# A minibinder for a lipocalin/cytosolic fatty-acid binding domain protein

The target was a lipocalin/cytosolic fatty-acid binding domain-containing protein from Prymnesiophyceae.

Target sequence: MIARKIEPLKCMGNWFVQVAIPTPFDRGAHNGLEQYSWDEEEQRVKVKYTFSSGSFEAKPTVVYQKGRVAPGSEDGTLWQVKPWLKLCYLPVWLSYVIIDVDEAYSHMVCSSPKTSGAGAWMYIMTREPVVDDALLEPLKQAAAAAGWDLSKAERVPQQQRSVPPP

Starting minibinder: GEEEEEEDAKQVVEMLKAMGKRLTKEDIMEFVSQQNKAHKELGMDPDYFLKEILREVLGYSDEEIEEALKEIKSQ

Here is the predicted structure of the unmutated complex.
């Protein structure tokens, strides 16, 4: 639905998760934070996803992934990611779709493909941890227009905090 | 430690399960094979970790786990 080409480098930095349709792995996440940085040597995205399950006080879970703009994605909206699990990357590239992003790259809607079944997920993310809920309404509408059922979405609690860029 | 190894296995199992049908059995077995190789290169014992994946993600019986481990370790 995005009418322009996405510049991957402008997607780097901190992304605080505000609204999620999560998998069971991160249901009930608090302080969900996606940090994207560019690996110049590999020409790929480095992903660090951090969240506390069930409360702000829970020990944070950290997931590392490598990512790329998928081969053949001419508008830059289709990415692929591969999580690092213990000592190895999973041996498969998993799709990551940018549904919506503003011209300033200040808020973004991303997801798995909707056809992912039990592994399906959708996130609405912003550059700041605390935002006016009115900002989120158009982003929820963009997710709904892409076919996501917002009645399954949860608000991700966020504490005001300063996080250095990755 | 033993407690941290158990936590690592639990987290990986939860991640693999959450990916659902995005992963084939072949993907999971390739991952298990890569994990075995990586543990051995670092002098780590892979057995607890591999057994948990085979049992919890693939639903293998004790007999299937033992057969799978023998095949994996023969590589």

Every structure and binding outcome here came from computation, not measurement.

## The loop after the binder's first helix

The first variant put tyrosine in place of the binder's Ala18, Arg22 and Ala38, and predicted affinity fell sharply. Tyr18, in the first helix, lay against target Pro24 and Phe25, whereas alanine had met Thr23. Tyr22 kept arginine's contact with target Leu94 and reached Ser116, but lost the hydrogen bond to the Ser95 backbone. Tyr38, in the second helix, added target Cys88 to its contact with Leu87. Meanwhile, binder Phe31 and Met44 lost target Pro91 and Leu87, respectively, so the bulky rings may have shifted the fit.

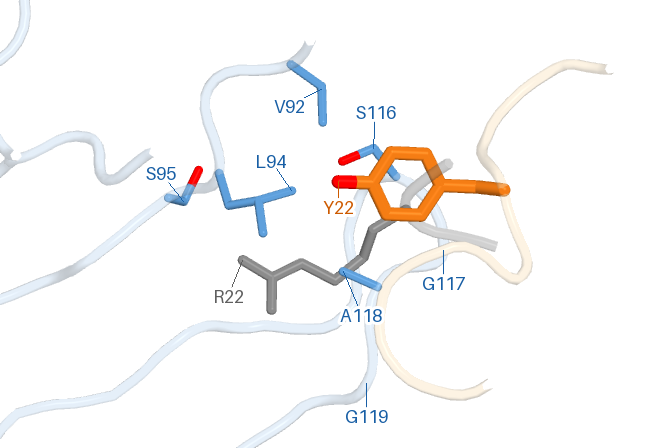
Tyrosine (orange) in place of binder Arg22 (gray), with target residues including Leu94, Ser95 and Ser116 in blue. Here and below, any dashes link polar atoms that lie close in one sampled model; only those that persist from model to model count as bonds in the text.

When lysine was modeled in place of Arg22 in the starting design, the complex was greatly destabilized. No reliable binding arrangement emerged. Lysine preserves the charge, which suggests that arginine's reach or hydrogen-bonding geometry mattered beside target Leu94 and Ser95.

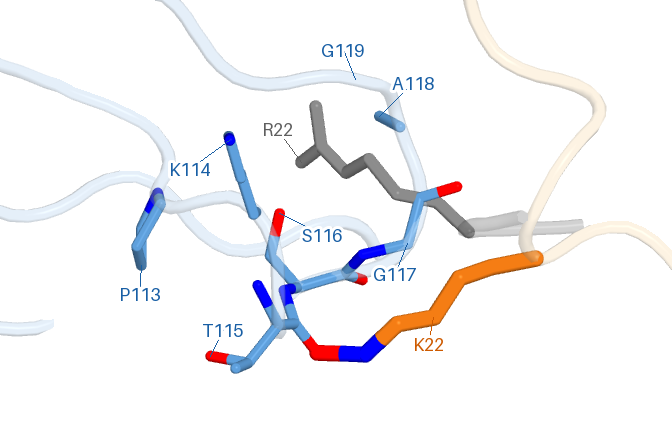
Lysine in place of binder Arg22, with target residues Pro113 through Gly119.

## Contacts around target Phe25 and Leu85

Asparagine in place of Gln11, in the first helix, was predicted to be strongly unfavorable. Glutamine had rested against target Phe25, and the variant could not be placed with confidence. The shorter amide may have fallen short of the ring, at least in this sequence.

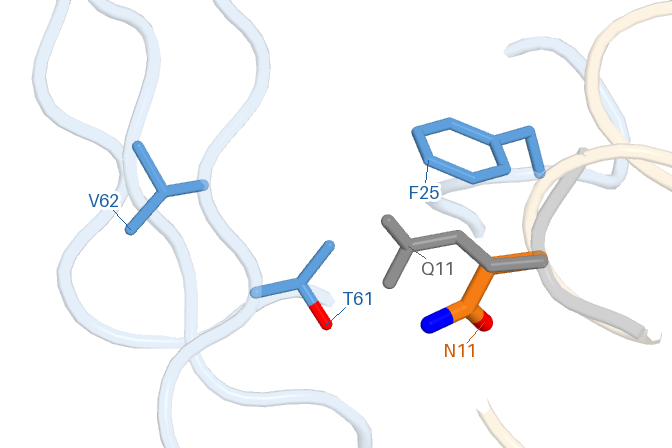
Asparagine in place of binder Gln11, overlaid on the earlier design's pose, with target Phe25, Thr61 and Val62.

Histidine in place of Phe31, in the second helix, greatly reduced predicted affinity. Phenylalanine had nestled among target Leu85, Cys88, Leu90 and Pro91, while the variant's position on the target was uncertain. A smaller, more polar ring was probably a poor match for this hydrophobic patch.

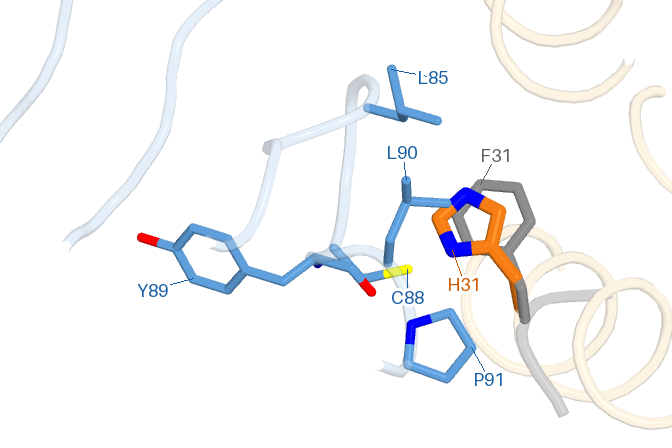
Histidine in place of binder Phe31, with target Leu85, Cys88, Leu90 and Pro91.

With valine in place of Glu14, in the first helix, the modeled complex was much less stable. Valine made firmer contact with target Phe25, which glutamate had only grazed. However, binder Arg22 lost its hydrogen bond to target Ser95, and binder Met44 left target Leu87. A local gain in packing apparently came at the expense of the wider fit.

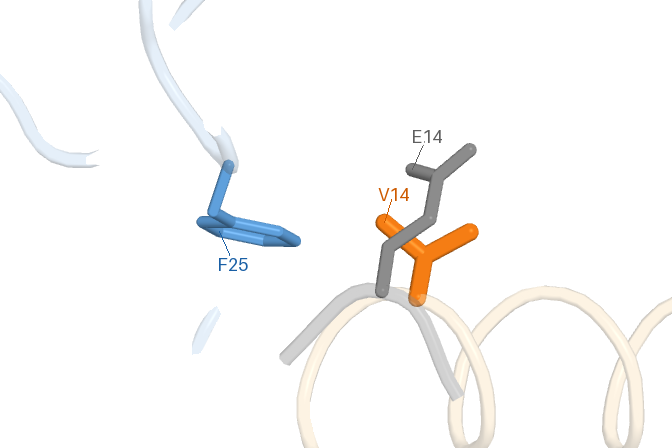
Valine in place of binder Glu14, beside target Phe25.

Glutamine in place of Met15, in the same helix, was favorable for predicted binding. It retained methionine's contacts with target Phe25 and Leu85 but gave up Val63, and binder Glu5 gained a salt bridge to target Lys86. Glutamine has a similar reach with a polar tip, and it may have let the helix settle differently. This variant became the best design so far.

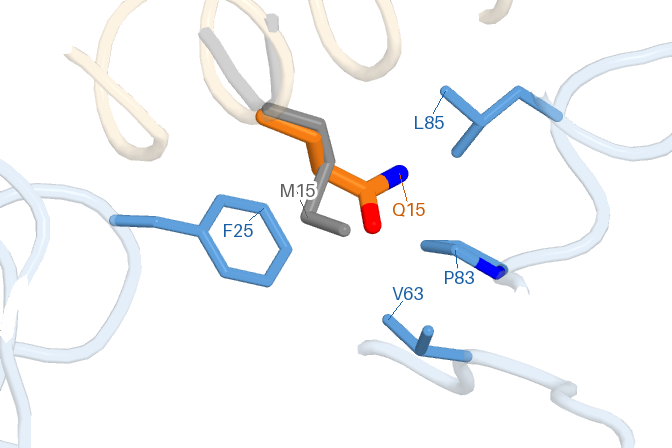
Glutamine in place of binder Met15, with target Phe25, Val63, Pro83 and Leu85.

On that background, leucine in place of Glu14 lowered predicted affinity severely. Glutamate had by then been resting on target Phe25, but the variant yielded no dependable complex. Together with the valine result, this suggested that branched hydrophobic side chains fitted poorly here, despite the aromatic neighbor.

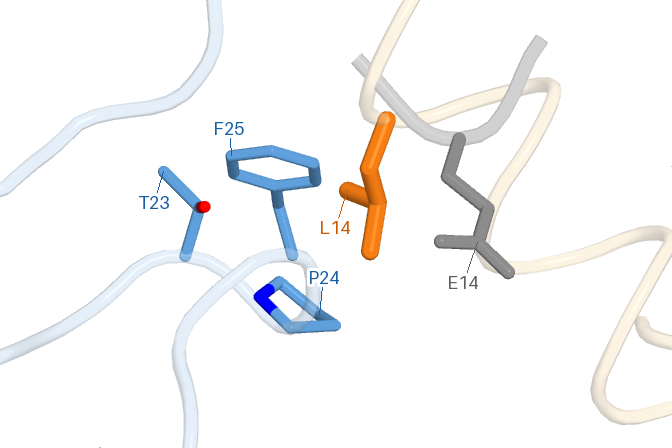
Leucine in place of binder Glu14, with target Thr23, Pro24 and Phe25.

## The second helix and target Cys88 to Pro91

When asparagine in place of Gln11, isoleucine in place of Met29 and methionine in place of Gln34 were modeled together, the complex was greatly destabilized. In the best design so far, Gln11 had hydrogen-bonded to the backbone of target Val62. In the second helix, Met29 had no lasting target contact and Gln34 only brushed target Cys88, Tyr89 and Pro91. The variant had no trustworthy pose. Shortening Gln11 might have broken its hydrogen bond, but the substitutions' effects could not be separated.

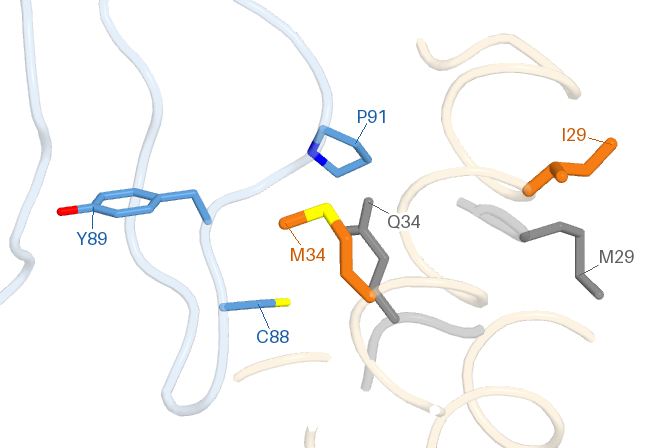
Methionine in place of binder Gln34 and isoleucine in place of Met29, with target Cys88, Tyr89 and Pro91.

Phenylalanine in place of Glu30 was predicted to be highly unfavorable. Glutamate had lain against target Pro91, and the variant's docking was unresolved. Although aromatic rings often stack well on proline, this spot may have needed a flexible, polar side chain.

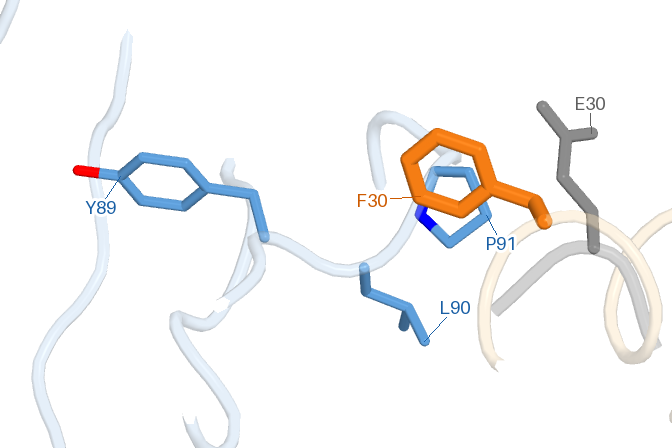
Phenylalanine in place of binder Glu30, overlaid on the earlier design's pose, with target Tyr89, Leu90 and Pro91.

Alanine in place of Glu14, methionine in place of Gln34 and tyrosine in place of Asn36 together enhanced predicted affinity. Met34 settled onto target Cys88 and Pro91, nonpolar partners that glutamine had only skimmed. Ala14 retained just a light touch on target Phe25, and position 36 made no persistent target contact before or after. Better packing by Met34 was a plausible cause, though it was never tested alone. This variant, which also carried Gln15, became the best design so far.

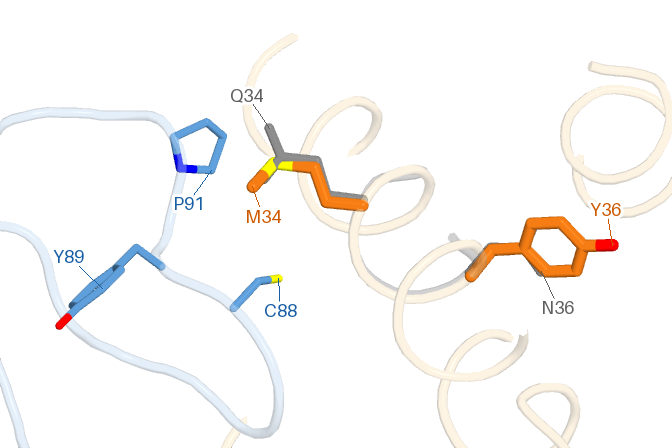
Methionine in place of binder Gln34 and tyrosine in place of Asn36, with target Cys88, Tyr89 and Pro91.

## Across the interface, from target Lys86 to Ser116

Modeling glutamine in place of Arg22, lysine in place of Glu30 and glutamate in place of Phe49 destabilized the complex. Arg22 had met target Leu94 and Ser116 and hydrogen-bonded to the Gly119 backbone. Gln22 kept Leu94 and bonded to the Ser95 backbone instead, while binder Lys21 picked up target Ser116 and Gly117. Lys30 still met target Pro91, and Glu49, in the third helix, still met target Lys86. However, binder Glu5 lost its salt bridge to Lys86, Asp8 its packing there, and Val12 its contact with target Leu85. These losses in the first helix may have outweighed the gains.

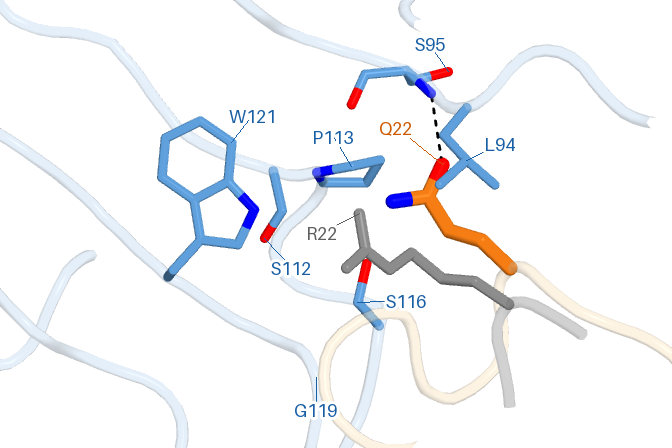
Glutamine in place of binder Arg22, with target residues including Leu94, Ser95, Ser116 and Gly119.

The combination of aspartate in place of Gln15, glycine in place of Ala38 and tyrosine in place of Phe49 was strongly unfavorable in the prediction. The original residues had met target Phe25 and Leu85, Leu87, and Lys86, respectively, and no credible complex formed without them. Aspartate would bring a charge to a nonpolar surface, and glycine would remove a packing methyl group and loosen the helix, but the responsible substitution was not identified.

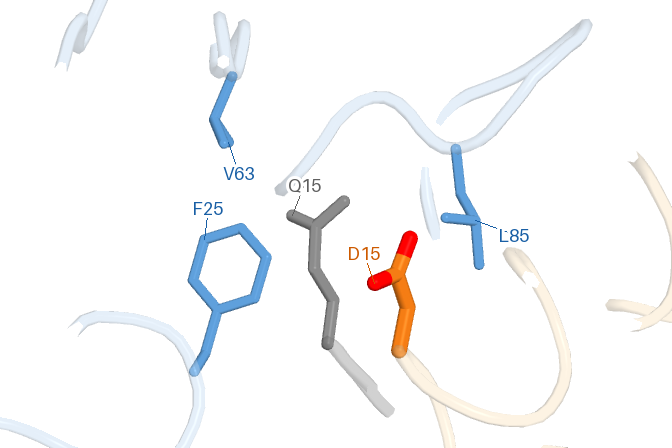
Aspartate in place of binder Gln15, with target Phe25, Val63 and Leu85.

Leucine in place of Met19, with glutamine in place of both Arg22 and Met44, left predicted affinity about the same. Leu19, in the first helix, kept target Leu94 but lost Pro83 and Leu90. Gln22 retained target Leu94 and Ser116 without the hydrogen bond to Gly119, and Gln44, in a loop, only grazed target Leu87. The binder's Glu5 salt bridge also disappeared. The thinner contacts did not explain the neutral result, though arginine was evidently not indispensable in this combination. The substitutions were not kept.

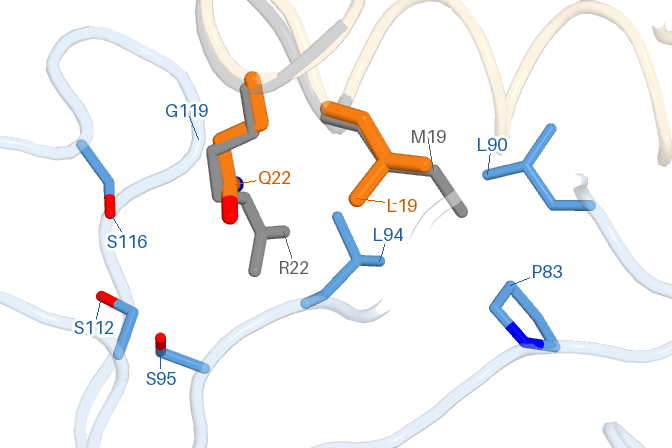
Glutamine in place of binder Arg22 and leucine in place of Met19, with target residues including Pro83, Leu90, Leu94 and Ser116.

With asparagine in place of Gln11, serine in place of Pro46 and leucine in place of Phe49, the modeled complex was essentially as stable as before. Gln11 had by then only skimmed target Phe25, Thr61 and Val62, which may explain why asparagine, still grazing Phe25, was now tolerated. Position 46 had no stable target contact, and Leu49 met target Lys86 more lightly than phenylalanine had. Binder Ala14 and Leu16 gained packing on target Phe25 and Leu90, respectively, perhaps offsetting the lost Glu5 salt bridge and Met44 contact. The best design so far was unchanged.

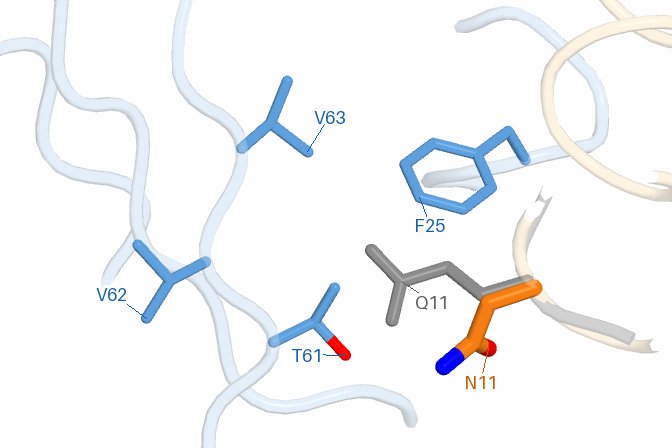
Asparagine in place of binder Gln11, with target Phe25, Thr61, Val62 and Val63.

Phenylalanine in place of Asp8, lysine in place of Ala18 and glutamate in place of His39 were predicted to be very unfavorable together. Asp8 had formed a salt bridge with target Lys86, Ala18 had sat against target Phe25, and His39 had met target Lys86 and Leu87. The variant could not be docked reliably. Removal of the salt bridge or crowding beside Phe25 could each have contributed.

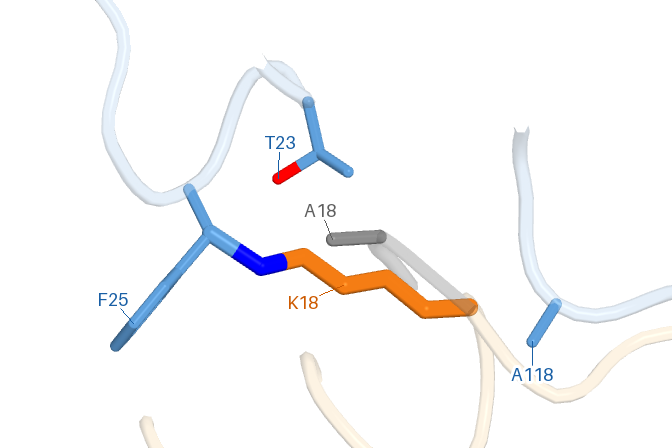
Lysine in place of binder Ala18, with target Thr23, Phe25 and Ala118.

## What the target favors

The best design overall carried Ala14, Gln15, Met34 and Tyr36. It was predicted to bind better than the starting design, with a confidently modeled interface.

Final minibinder: GEEEEEEDAKQVVAQLKAMGKRLTKEDIMEFVSMQYKAHKELGMDPDYFLKEILREVLGYSDEEIEEALKEIKSQ

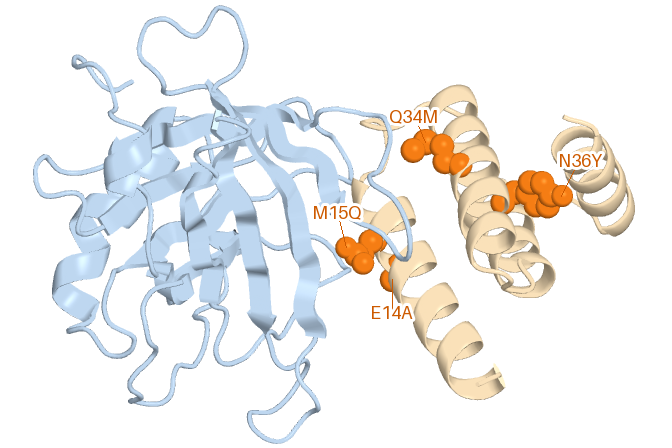
The final complex, with the target in pale blue, the binder in pale orange and the side chains that differ from the start as orange spheres.

The predictions favored largely nonpolar coverage of the target's loop from Leu85 to Val92. Binder Phe31 and Met34 covered Cys88 and Pro91, while Val12, Leu16, Met19 and Leu23 lined the surface formed by target Leu85, Leu90 and their neighbors. Binder Ala38, His39, Leu42 and Met44 surrounded target Leu87, and Gln35 hydrogen-bonded to the target's Leu85 backbone. Acidic side chains at binder positions 5 and 8 paired with target Lys86.

Beside target Phe25, the favored design had glutamine at position 15 and small residues at 14 and 18. Arginine suited position 22, although glutamine was tolerated in one combination. As single substitutions, the predictions disfavored valine or leucine at 14, lysine at 22, phenylalanine at 30 and histidine at 31, while the tolerance for asparagine at 11 depended on the surrounding sequence.